The target is a bacterial response regulatory domain-containing protein.

Target sequence: MAKVLFIDDRLDEVIRQWQSSGCASNHELLPLEPFDSIERTCQMVNTFEPDVILIGYGLGKPDITGADVIRSLHEGGYSGYIIANSGSGTEQFNRAGVEIDGTANRSPRDLQKVVNNLTERRREK

Starting binder sequence: NSFSKKQYRIMLRFIKRIADRYGLEEMFARIEAELAEDIDDDDERFDKALSALQELMRKARELRQ

Predicted complex (target, then binder):
């Protein structure tokens, strides 16, 4: 069982993907809209302590990207997995100079596979 | 737009689901009594939700040990 934080500006789509993926029976999802304040996002992450953060590069905010959030999370000591939830993969994050642990496309089956694989690897470590 | 009413309701449902999973219904009832459902101030909504989540996650960790 993994704790998953899914940061996306389209909360209804996130919830629908999660329900369709089959992950809800085995894992816990907290869907989170992007805040104007990265500090509040970091507070939520520090409190929830997710095993996996799913995040897109575009967050529907003109001044904040997923890379900005990841940078702050790393500075704050987040040690879990970070997965780009984007069809573009890692390119935008790499150009922004932040590290991510992988990608998931927006299909429910791909999401389920990625989450399950990461939680197995985390338990073995 | 710091912490919308929609996000607040999602958070409360999440907290309840976690409480049910760990058998923490009495703790959730106390938390729910302190969480007004129609808080108008975005900062208050965030503070209340974060505090409730913090208490829940701390207790859930204790039960997993």
């Amino acid at each position: 069982m993994a704790k998953v934080l899914f940061i996306d500006d389209r909360l209804d789509e996130v919830i629908r993907q999660w329900q369709s993926s089959g992950c809800a029976s085995n894992h816990e999802l907290l869907p989170l809209e992007p805040f104007d304040s990265i500090e509040r996002t970091c507070q939520m992450v520090n409190t929830f302590e997710p095993d996996v953060i799913l995040i897109g590069y575009g967050l529907g905010k003109p001044d904040i990207t997923g890379a900005d959030v990841i940078r702050s999370l790393h500075e704050g000591g987040y040690s879990g997995y970070i997965i780009a939830n984007s069809g573009s993969g890692t390119e935008q994050f790499n150009r922004a100079g932040v590290e991510i642990d992988g990608t998931a496309n927006r299909s429910p089956r791909d999401l389920q596979k990625v989450v399950n694989n990461l939680t197995e690897r985390r338990r073995e470590k | 737009n710091s912490f919308s009413k929609k996000q607040y309701r999602i958070m409360l449902r999440f907290i309840k689901r976690i409480a049910d999973r760990y058998g923490l219904e009495e703790m959730f009832a106390r938390i729910e009594a302190e969480l007004a459902e129609d808080i108008d101030d975005d900062d208050e909504r965030f503070d209340k939700a974060l505090s409730a989540l913090q208490e829940l996650m701390r207790k859930a960790r204790e039960l997993r040990q």

Everything said here about binding, structures and outcomes alike, comes from computational prediction rather than measurement.

The first mutant of the binder has arginine in place of Lys6, isoleucine in place of Arg17 and methionine in place of Phe46, and is predicted to be severely damaging. In the starting design, our baseline, Lys6 forms a salt bridge with target Asp12, Arg17 hydrogen-bonds to the backbone of target Leu29, and Phe46 lies against target Phe35, Arg40, Gln43 and Met44. The mutant cannot be placed reliably on the target, so we have no new contacts to inspect and cannot apportion the blame.

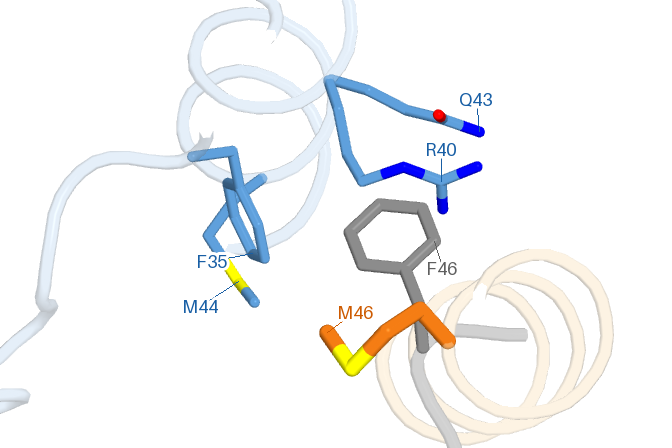
Methionine in place of Phe46 near target Phe35, Arg40, Gln43 and Met44, with the old side chain gray, the new one orange and target residues blue. Dashes in these pictures mark polar contacts in a single prediction; a bond that most other predictions lack is treated as absent in the text.

Valine in place of Phe3, leucine in place of Ile18 and valine in place of Leu50 are together predicted to be very damaging. Val3 still meets target Phe35, but position 18 loses its hold on target Glu28, and Val50 only grazes the target's Gln43, Met44 and Thr47, which leucine covers. Binder Met11 and Phe46 also lose touch with target Leu30 and Met44, respectively. The smaller side chains probably loosen the fit.

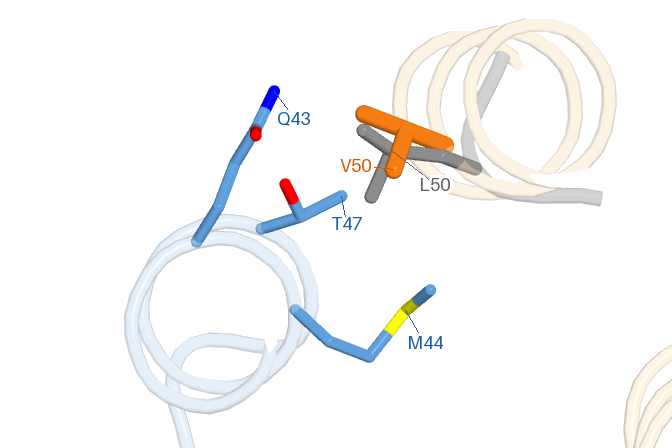
Valine in place of Leu50, facing target Gln43, Met44 and Thr47.

On its own, phenylalanine in place of Gln7 is predicted to be highly damaging. From the binder's first helix, glutamine hydrogen-bonds to the backbone of target Pro31 and Glu33. The ring finds nonpolar company in target Leu11, Pro31 and Leu32 but cannot make those bonds, and the backbone hydrogen bond between binder Ser4 and target Glu33 goes too. Hydrophobic contact seems a poor substitute for a polar anchor here.

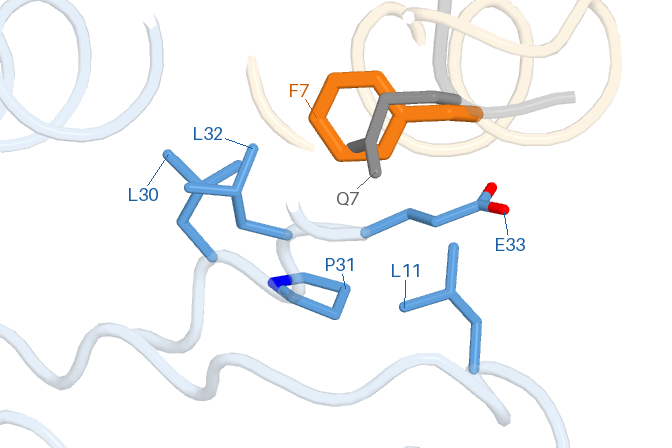
Phenylalanine in place of Gln7, with target Leu11, Leu30, Pro31, Leu32 and Glu33.

A mutant with aspartate in place of Gln7, glutamine in place of Glu37 and valine in place of Glu44 is predicted to be advantageous, and becomes the baseline. The binder shifts on the target. Asp7 now rests against target Phe35 and hydrogen-bonds to the backbone of target Asp36, despite their like charges. Binder Asn1 and Phe3 engage target Arg40, while Ser4 releases target Glu33 and Lys6 leaves target Asp12 for the vicinity of target Lys61. Binder positions 37 and 44 have no lasting target contact before or after. That makes Asp7 a tempting explanation, but its effect is not isolated.

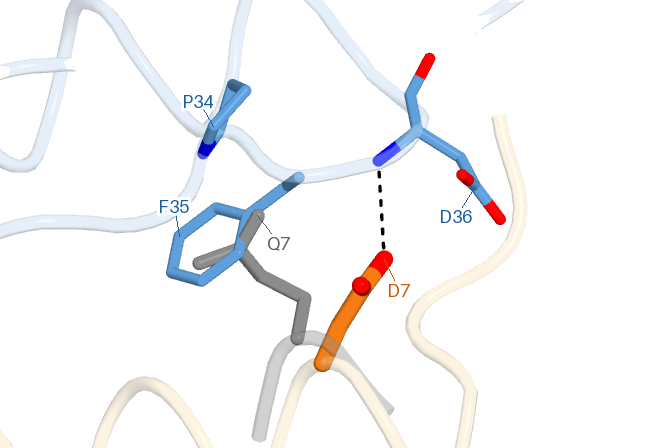
Aspartate in place of Gln7 beside target Pro34, Phe35 and Asp36, with the old binder superimposed on the new pose.

Combining phenylalanine in place of Asn1, tyrosine in place of Phe3 and isoleucine in place of Arg21 is predicted to be damaging. Position 1 loses its backbone hydrogen bond to target Arg40, and the ring at position 3 moves from target Phe35 and Arg40 to Asp36. Isoleucine cannot keep arginine's salt bridge with target Glu28. The binder shifts again, and its Phe14 and Ile18 come away from target Phe48, so the cost may extend into the hydrophobic center.

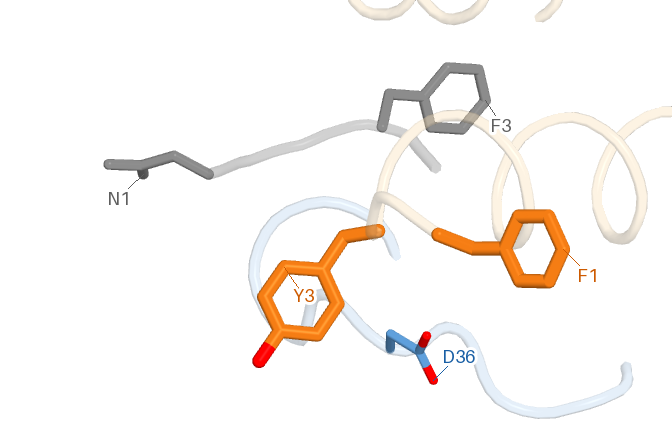
Tyrosine in place of Phe3 and phenylalanine in place of Asn1, with target Asp36 and the old binder overlaid on the new pose.

Next come glutamate in place of Asp7, phenylalanine in place of Tyr22 and valine in place of Leu50, a set predicted to be damaging. Glu7 keeps aspartate's contacts and adds a salt bridge with target Arg40. However, Phe22 lacks the hydroxyl that bonds to target Glu28, and binder Arg21 loses its salt bridge to the same residue. Val50 retains target Gln43 but falls short of Met44 and Thr47. These losses plausibly outweigh the new charge pair.

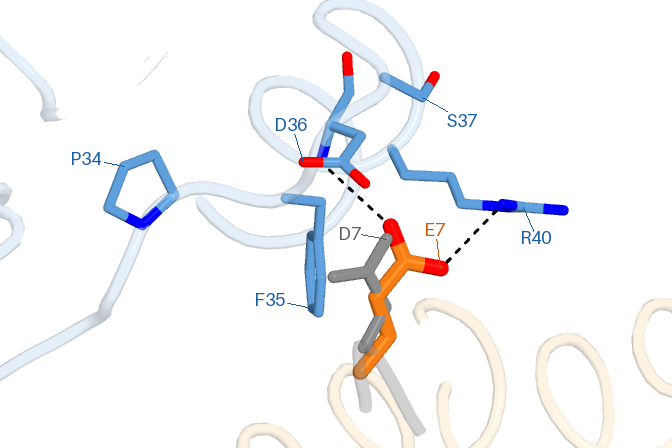
Glutamate in place of Asp7, among target Pro34, Phe35, Asp36, Ser37 and Arg40.

Proline in place of Asp42 is predicted to be advantageous and is carried into the baseline. The aspartate only brushes target Arg40, and the proline has no persistent partner, although binder Gln54 gains contact with target Thr47. The contacts explain little here. Proline may steady the beginning of the binder's third helix, or removing a charge may ease repulsion in that acidic stretch.

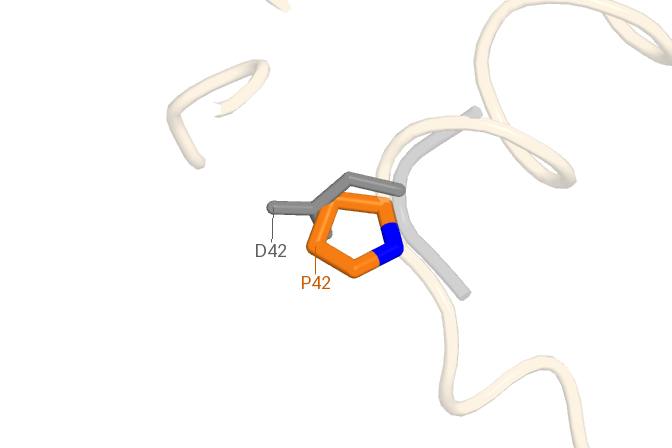
Proline in place of Asp42, with no target residue near enough to draw.

With arginine in place of Lys6, the mutation is predicted to be tolerated, making no appreciable difference, and the baseline keeps lysine. Lys6 has no stable target contact at this stage, and arginine merely brings a positive charge near target Lys61, with no evident gain.

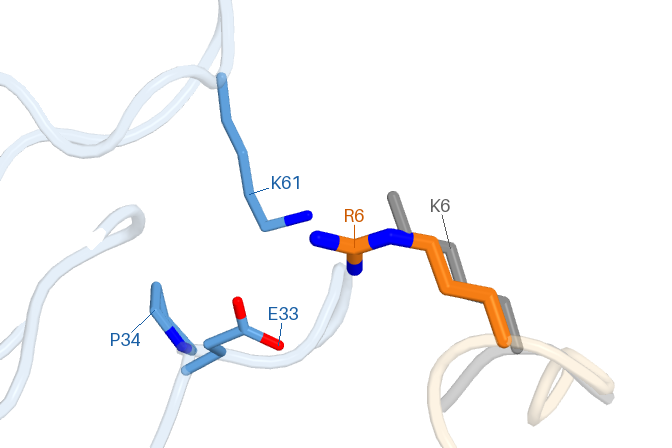
Arginine in place of Lys6, near target Glu33, Pro34 and Lys61.

Tyrosine in place of Asn1, histidine in place of Phe3 and isoleucine in place of Leu53 are jointly predicted to be damaging. Ile53 preserves leucine's contacts with target Met44 and Thr47. Tyr1, though, loses the backbone bond to target Arg40, and His3 exchanges packing against target Phe35 and Arg40 for a hydrogen bond to Asp36. Binder Lys6 and Asp7 gain salt bridges, but Asp7 loses its bond to the target backbone and Arg61 parts from target Glu49. As in the earlier mutant at positions 1 and 3, a dislodged N-terminus is a plausible cause.

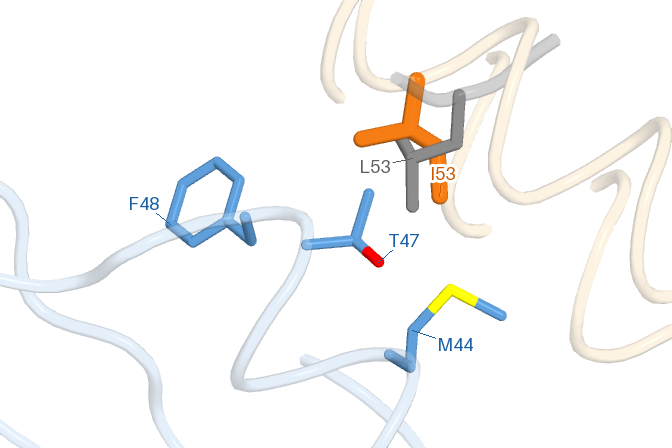
Isoleucine in place of Leu53, opposite target Met44, Thr47 and Phe48.

The mutant carrying serine in place of Asn1, arginine in place of Lys6 and glycine in place of Ala49 is predicted to be advantageous, so all three mutations enter the baseline. Ser1 keeps the backbone bond to target Arg40, and Arg6 now forms a salt bridge with target Glu33 while remaining near target Lys61. Position 49 has no steady partner as either residue. Nearby, binder Phe46 gains target Met44 and Leu50 loses target Thr47. Since Arg6 alone is neutral, the benefit presumably involves at least one of its companions.

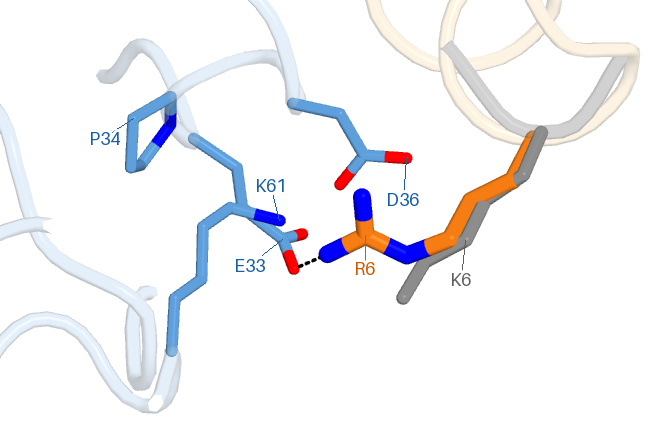
Arginine in place of Lys6, with target Glu33, Pro34, Asp36 and Lys61.

Tryptophan in place of Arg21 is predicted to be tolerated, with no real change, and is not kept. Arginine pairs with target Glu28, leans on Leu30 and hydrogen-bonds to the backbone of Leu29. The indole instead lies against target His27 and Glu28, and its broad surface perhaps makes up for the lost polar bonds.

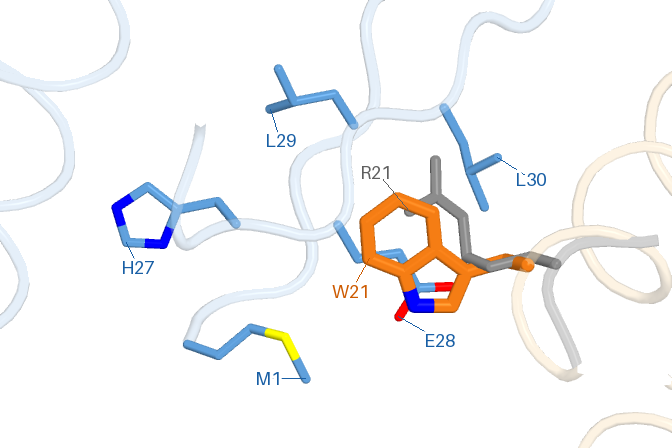
Tryptophan in place of Arg21, beside target Met1, His27, Glu28, Leu29 and Leu30.

Putting alanine in place of Arg64 is predicted to be tolerated, an even trade that leaves the baseline unchanged. Arginine forms a salt bridge with target Glu28 but also sits near the positive target Lys3. Alanine reaches neither, so the lost attraction and the relieved repulsion may roughly cancel.

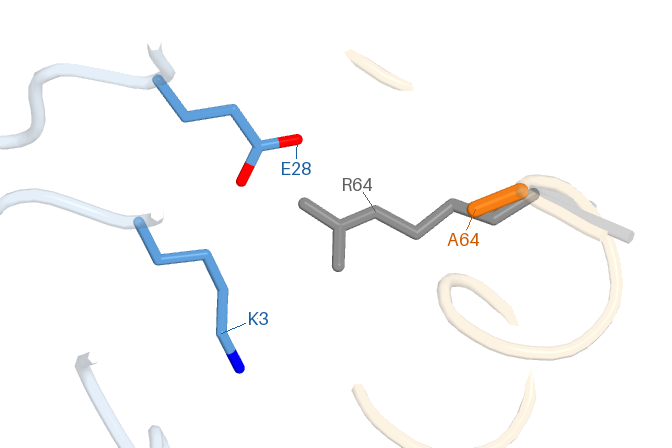
Alanine in place of Arg64, with target Lys3 and Glu28.

Together, tryptophan in place of Phe14, histidine in place of Phe46 and glutamate in place of Arg64 are predicted to be severely damaging. Trp14 stays in phenylalanine's hydrophobic patch, formed by target Leu5, Leu32, Met44 and Phe48, and adds a hydrogen bond to the backbone of Pro31. His46 keeps target Arg40 but loses Gln43 and Met44, while Glu64 turns a salt bridge with target Glu28 into a meeting of like charges. Lost packing and repulsion are the likely costs, though the larger ring at position 14 cannot be cleared.

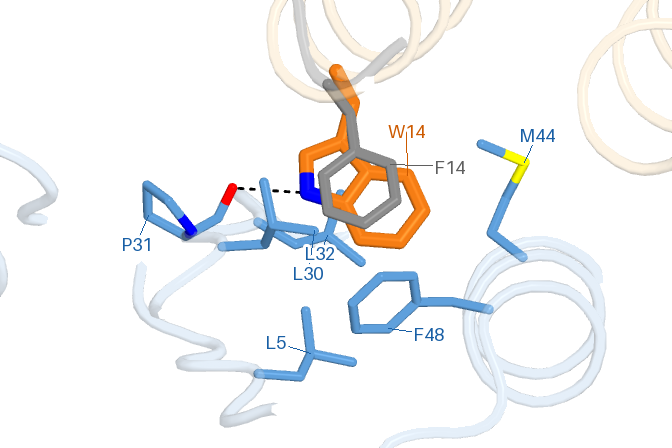
Tryptophan in place of Phe14, among target Leu5, Leu30, Pro31, Leu32, Met44 and Phe48.

Leucine in place of Met27, glutamate in place of Met57 and alanine in place of Arg64 make a combination that is predicted to be damaging. Position 27 has no regular target contact either way. Glu57 still touches target Phe48 and gains a salt bridge with target Lys3, while Ala64 gives up the one with target Glu28. Because Ala64 alone is tolerated, suspicion falls on the other two mutations. A carboxylate may suit the aromatic surface less well than methionine does, or Leu27 may disturb the binder's own packing.

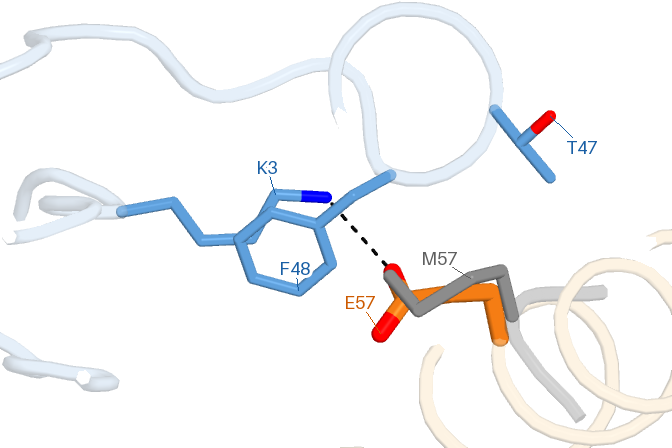
Glutamate in place of Met57, near target Lys3, Thr47 and Phe48.

Introducing alanine in place of Ser2, valine in place of Arg21 and histidine in place of Phe46 is predicted to be damaging. Position 2 only skims target Arg40 in both forms. Val21 touches target Glu28 but offers neither arginine's polar bonds nor tryptophan's breadth, and His46 again loses target Met44. Either loss could account for the result.

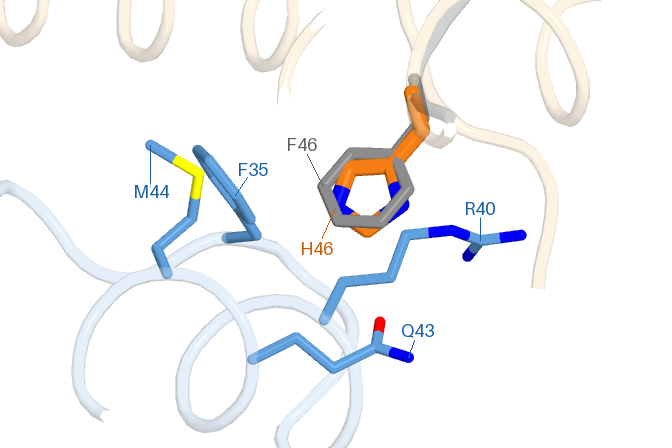
Histidine in place of Phe46, facing target Phe35, Arg40, Gln43 and Met44.

A mutant with histidine in place of Asp7, methionine in place of Leu50 and glutamate in place of Arg64 is predicted to be strongly damaging. His7 abandons target Phe35 and Asp36 for Pro31, Leu32 and Glu33, much like the original glutamine, and binder Ser1 and Phe3 lose target Arg40. Met50 keeps leucine's contacts and adds target Thr47, whereas Glu64 forfeits the salt bridge with target Glu28. The undoing of the N-terminal arrangement probably matters, although Glu64 may contribute.

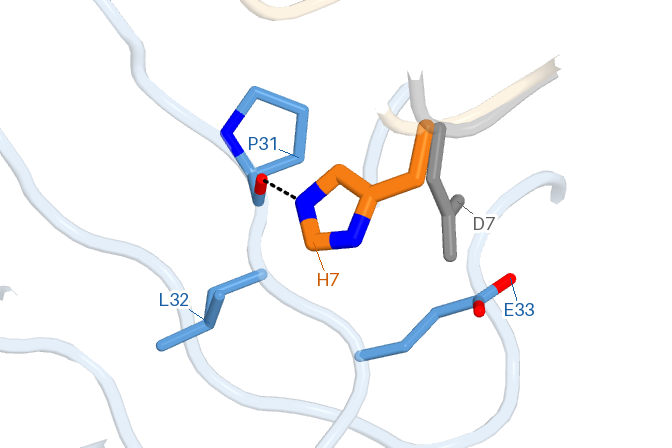
Histidine in place of Asp7 near target Pro31, Leu32 and Glu33, with the old binder superimposed on the new pose.

The best design overall carries Ser1, Arg6, Asp7, Gln37, Pro42, Val44 and Gly49. It is predicted to be far better than the starting binder, and its interface is modelled with confidence.

Final binder sequence: SSFSKRDYRIMLRFIKRIADRYGLEEMFARIEAELAQDIDDPDVRFDKGLSALQELMRKARELRQ

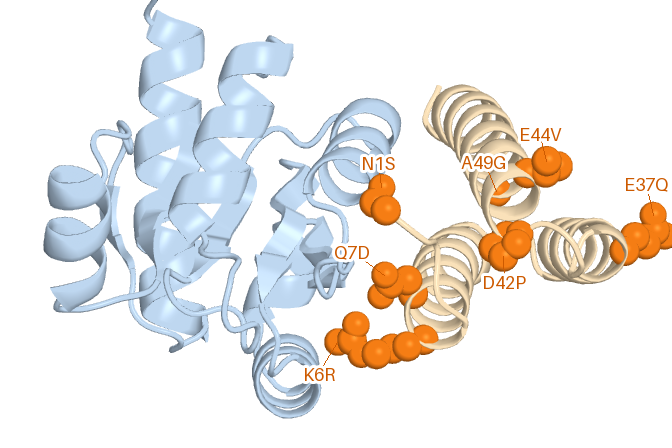
The whole final complex, with the target pale blue, the binder pale orange and the side chains that differ from the start as orange spheres.

The predictions favor a binder that covers the target's hydrophobic surface around Phe35, Met44 and Phe48 with substantial nonpolar side chains. Ile10, Met11, Phe14 and Ile18 supply these from the binder's first helix, and Phe46, Leu50, Leu53 and Met57 from its third. At one edge, the favored arrangement has a small polar residue at position 1 and phenylalanine at position 3 against target Arg40, with Asp7 bonded to the backbone of target Asp36. At the other, binder Tyr22 and a large residue at position 21, arginine or tryptophan, meet target Glu28, while Arg61 pairs with target Glu49. Proline at binder position 42 is favored even without a direct contact.

The predictions argue most directly against phenylalanine at position 7, tested in the starting design. With less certainty, because these mutations come in groups, they also disfavor aromatic residues at position 1, replacing Phe3, histidine at 7 or 46, short branched side chains at 21 or 50, and glutamate at 57 or 64. A new salt bridge is no guarantee of better predicted binding when packing or a backbone hydrogen bond is lost along the way.